Minibinder variants against a bacterial PD-(D/E)XK nuclease domain-containing protein

The binder covers a mostly helical surface of its target, a bacterial PD-(D/E)XK nuclease domain-containing protein. One helical stretch mixes acidic and nonpolar side chains, another presents two glycines, a histidine, a methionine and an arginine, and a loop adds a pair of isoleucines. The 93-residue minibinder meets this surface with its third and fourth helices.

Target sequence: MPLTGTQYANLIASYVVHNFGHRGITVYREVYLGKTIIGKNRRLDILILEEQTRVAMGLECKYQDTAGTADEKIPYALADMEQLDMPVCLVYAGKGWSGGILHMLRASPLAAYCEPDGDSLAPSDQTRELDAALAMTFKWWDLVVRGKSPFTIGKKA

Starting binder sequence: FRELLREVESLPPDREIAKRFFKRMRKEFRSTPMRDPELKKDFEKMFDMLERMYKEAKNEKGVKLFILALALLIRALVRIEDEEAAEAAEENQ

All structures and effects on binding described here are computed predictions, not laboratory measurements. Every substitution is in the binder, and each variant is built from and compared with the best design so far.

Variant 1. M49F replaces a helix 3 methionine that lies against target D71 and E72. The substitution is expected to reduce affinity, so M49 stays. The variant cannot be placed on the target reliably, which leaves its contacts unknown. A rigid ring may fit poorly where a flexible chain sits.

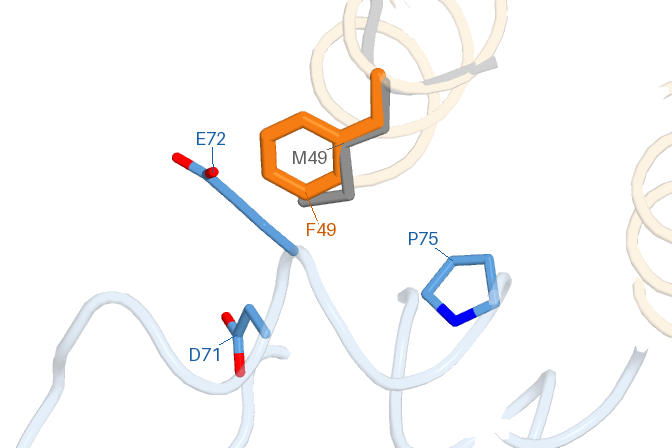
M49F near target D71, E72 and P75, with the old side chain in gray, the new one in orange and target residues in blue. Each close-up shows one of several predicted models, with close polar atoms joined by dashes; the text counts only contacts that most of the models share.

Variant 2. I80V removes one carbon from a helix 4 side chain that touches target H103. This is expected to enhance affinity greatly, and V80 is carried forward. Valine still touches H103, while binder R79 gains contact with that histidine and binder F43 loses it. R79 also comes close to target R106, and binder M49 reaches target P75. The smaller side chain may let helix 4 settle better around H103.

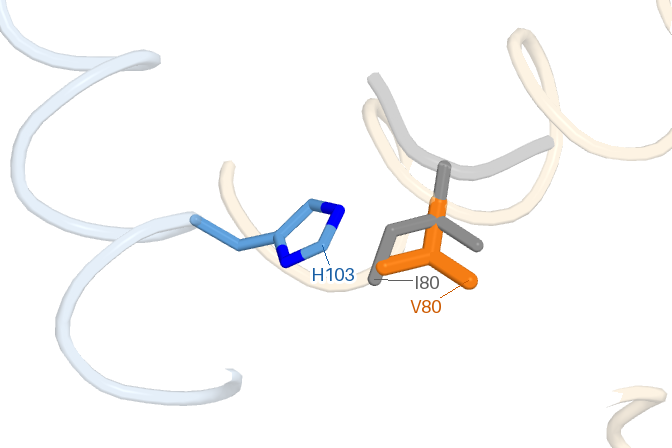
I80V beside target H103.

Variant 3. K61E reverses the charge of a helix 4 lysine resting on I37 in the target loop. The reversal is expected to reduce affinity sharply, and K61 is retained. Glutamate also touches I37, so contacts alone do not explain the loss. Repulsion from the acidic part of the site is one possibility.

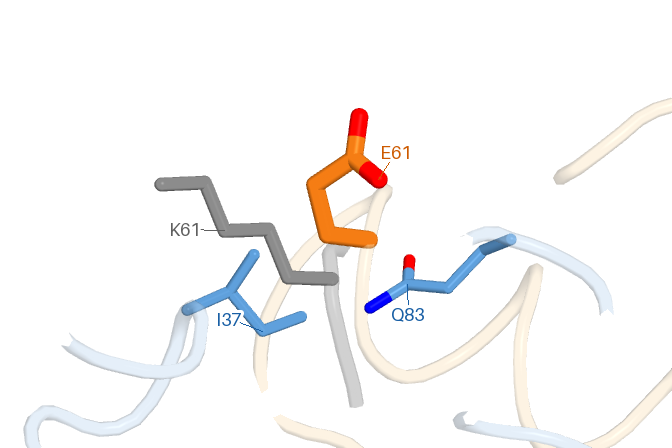
K61E with target I37 and Q83.

Variant 4. R79L replaces a helix 4 arginine that contacts target H103, R106 and A107. Leucine is expected to enhance affinity and joins V80 in the best design so far. It keeps the same partners, while binder E83 forms a salt bridge with R106 and binder F43 returns to H103. The likely benefit is that packing survives without a positive charge next to R106, leaving that arginine freer to pair with an acid.

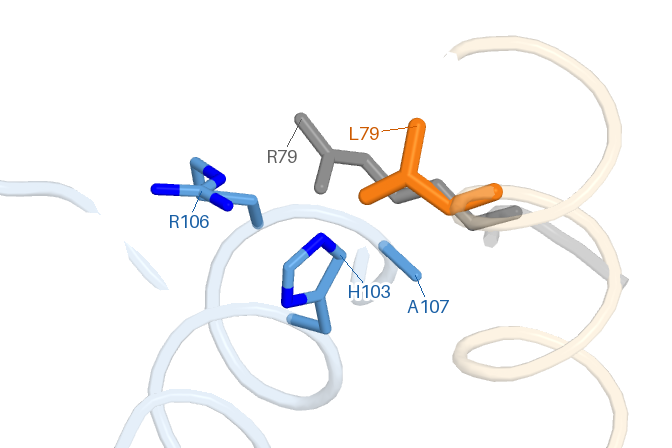
R79L among target H103, R106 and A107.

Variant 5. L68S puts a small polar residue in place of a helix 4 leucine lying against target A79, E82 and Q83. Predicted affinity is essentially unchanged, and L68 stays. Serine touches A79 and hydrogen bonds to Q83, while binder L79 loses target A107. The hydrogen bond may offset the lost packing.

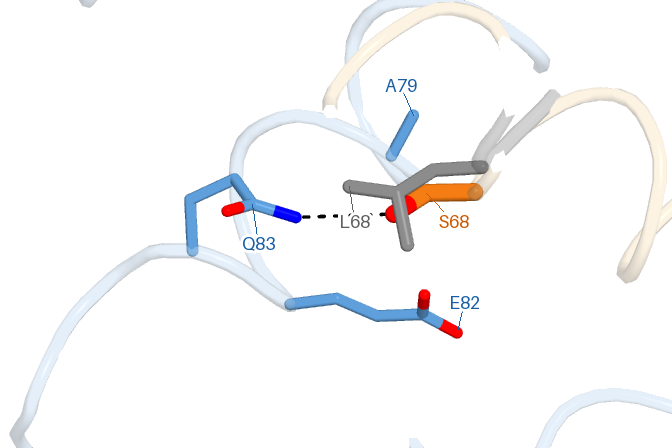
L68S with target A79, E82 and Q83.

Variant 6. L68F brings an aromatic ring to the same spot over target A79, E82 and Q83. It is expected to reduce affinity and is set aside. Phenylalanine contacts target L78, A79 and E82, but binder M49 loses target D71 and P75, and binder L72 loses target A79. In this design, accommodating the ring appears to disturb packing elsewhere.

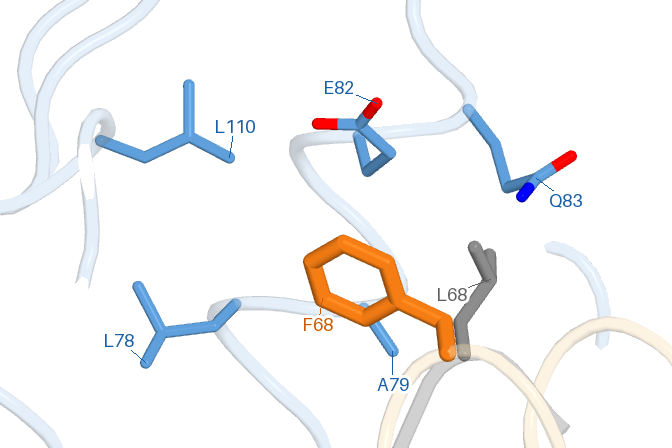
L68F with target L78, A79, E82, Q83 and L110.

Variant 7. L68N exchanges that leucine, again on target A79, E82 and Q83, for an amide of similar size. No appreciable change in affinity is expected, so leucine remains. Asparagine touches A79 and E82 and hydrogen bonds to the A79 backbone, while binder F43 loses target H103. As with serine, a polar contact seems able to stand in for nonpolar packing.

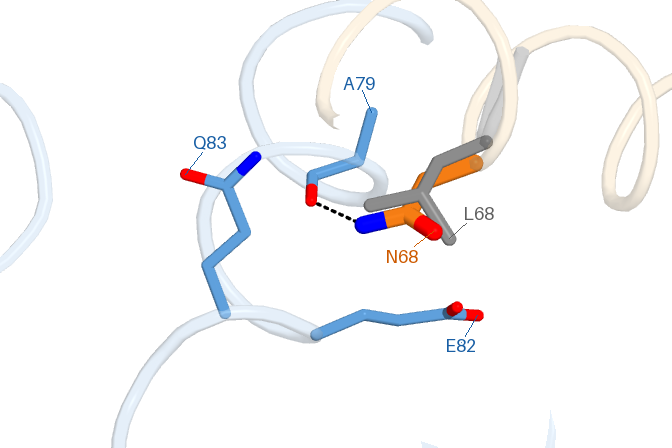
L68N with target A79, E82 and Q83.

Variant 8. A76L enlarges a helix 4 alanine that sits against target H103 and M104. A large reduction in affinity is expected, and A76 is kept. No dependable bound arrangement emerges for this variant. Since a lone methyl group already reaches the target here, there is probably no room for leucine.

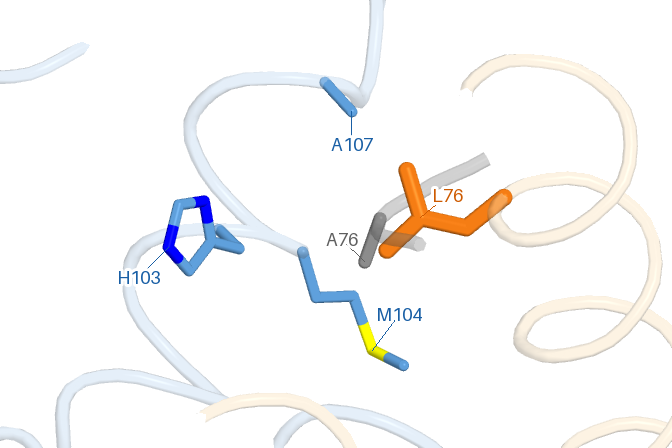
A76L near target H103, M104 and A107.

Variant 9. L39P replaces a helix 3 leucine that covers target G99 and H103. Proline is expected to reduce affinity severely, so L39 stays. The new residue makes no lasting target contact. Binder M49 also loses target P75, and target H103 loses both its contact with binder L79 and a hydrogen bond from binder E83. Proline lacks the backbone NH used in helical hydrogen bonding, so it may distort the helix as well as remove packing.

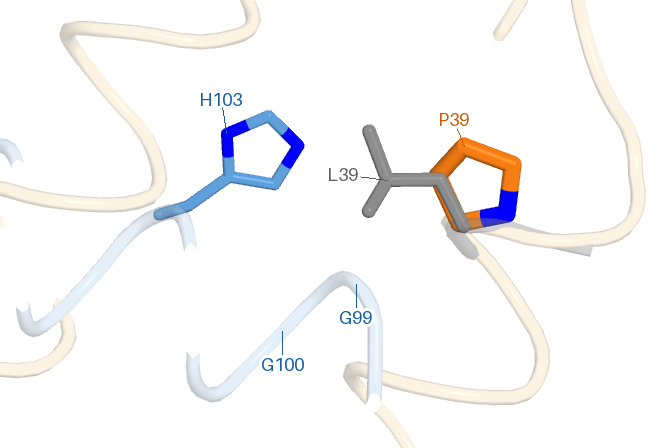
L39P near target G99, G100 and H103.

Variant 10. R52G removes a helix 3 side chain that forms a salt bridge with target E72 in the starting design but only grazes it in the best design so far. Affinity is expected to hold about level, and R52 remains. Glycine has no persistent partner on the target, which suggests that the arginine's marginal contact contributes little.

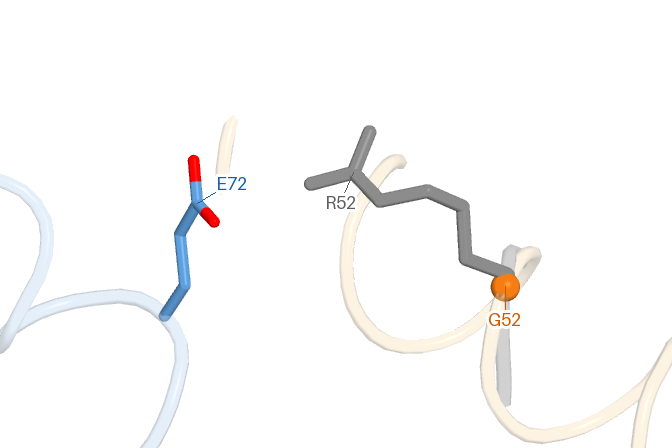
R52G near target E72.

Variant 11. M49I places a branched side chain where methionine touches target D71, E72 and P75. The expected effect on affinity is negligible, and methionine is retained. Isoleucine keeps E72 and P75 but not D71. Taken with M49F, this suggests that the position accepts a medium-sized aliphatic residue more readily than a ring.

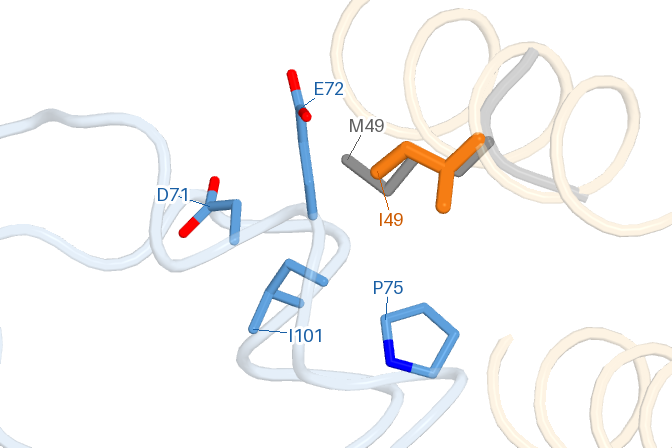
M49I with target D71, E72, P75 and I101.

Variant 12. F43V shrinks a helix 3 residue whose ring lies on target G100 and H103. The change is expected to reduce affinity and is not adopted. Valine makes no sustained contact with the target. Because glycine offers no side chain, the binder probably needs a longer residue to span the gap to G100.

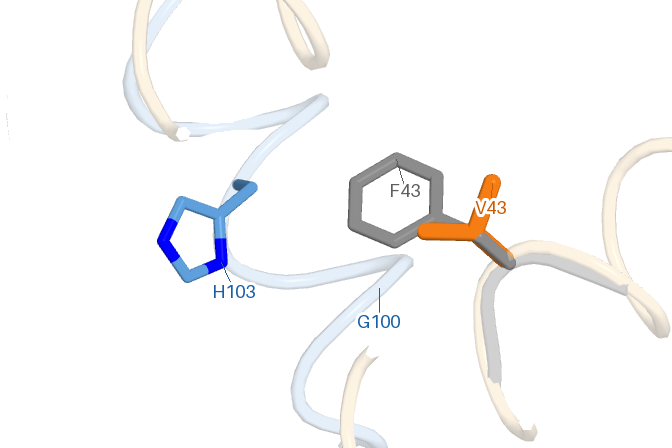
F43V near target G100 and H103.

Variant 13. R52H puts histidine in place of the arginine that brushes target E72. Predicted affinity scarcely moves, so R52 again stays. Histidine, like glycine, does not engage the target consistently, supporting the view that this position is peripheral.

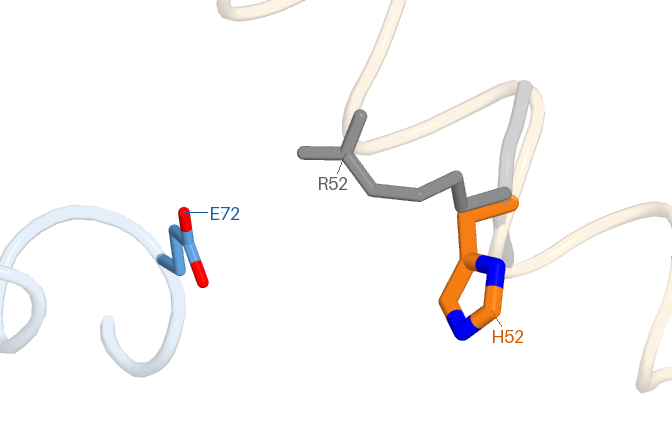
R52H near target E72.

Variant 14. L72A trims a helix 4 leucine that touches both helical stretches of the target, at L78, A79 and M104. Alanine is expected to enhance affinity, and A72 is carried forward. It touches only M104, and binder F43 loses target H103. Lost contacts do not explain a gain, though the smaller residue may relieve crowding.

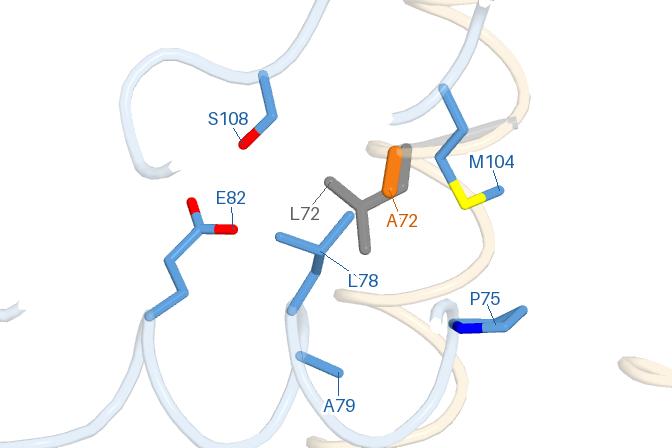
L72A with target P75, L78, A79, E82, M104 and S108.

Variant 15. L68Y replaces a leucine that now contacts target A79 and E82. Tyrosine is expected to leave affinity about the same, and L68 is kept. The ring retains both partners and adds target Q83. Binder A72, one helical turn away, may leave room that phenylalanine lacks in variant 6, but both the ring and its neighbor differ, so the cause is uncertain.

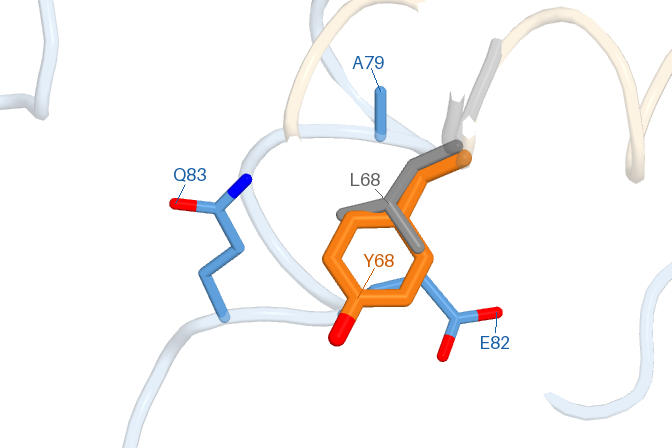
L68Y with target A79, E82 and Q83.

The best design overall is variant 14, which carries L72A, R79L and I80V. Together these substitutions are expected to enhance affinity greatly over the starting design.

Final binder sequence: FRELLREVESLPPDREIAKRFFKRMRKEFRSTPMRDPELKKDFEKMFDMLERMYKEAKNEKGVKLFILALAALIRALVLVEDEEAAEAAEENQ

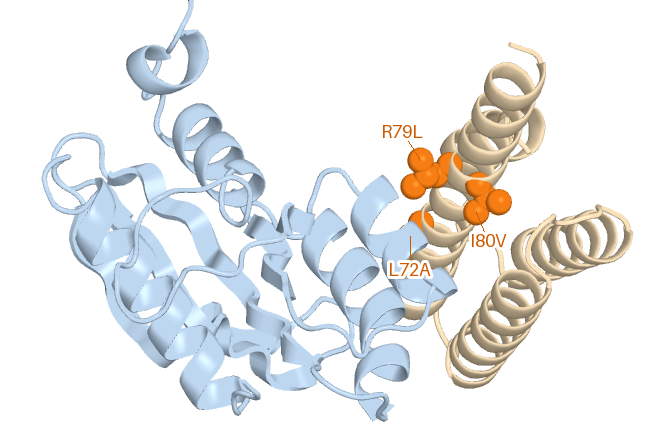
The final complex, with the target in pale blue, the binder in pale orange and side chains that differ from the start as orange spheres.

The predictions favor a close nonpolar fit around target G99, G100, H103 and M104. On binder helix 3, that means side chains with reach, leucine at 39 and phenylalanine at 43, with methionine or isoleucine at 49 against target E72 and P75. On helix 4 it means compact ones, alanine at 72 and 76 and valine at 80. Uncharged leucine is favored at 79, where binder E83 can then pair with target R106, and lysine is favored over glutamate at 61. Binder M46, L65 and L73 add packing, and R75 forms a salt bridge with target E82, although no variant tests them.

Binder position 52 appears tolerant, and 68 accepts serine, asparagine or tyrosine in the designs tested. The predictions argue against proline at 39, valine at 43, phenylalanine at 49, an acid at 61, phenylalanine at 68 alongside L72, bulk at 76, and a positive charge at 79 facing target R106.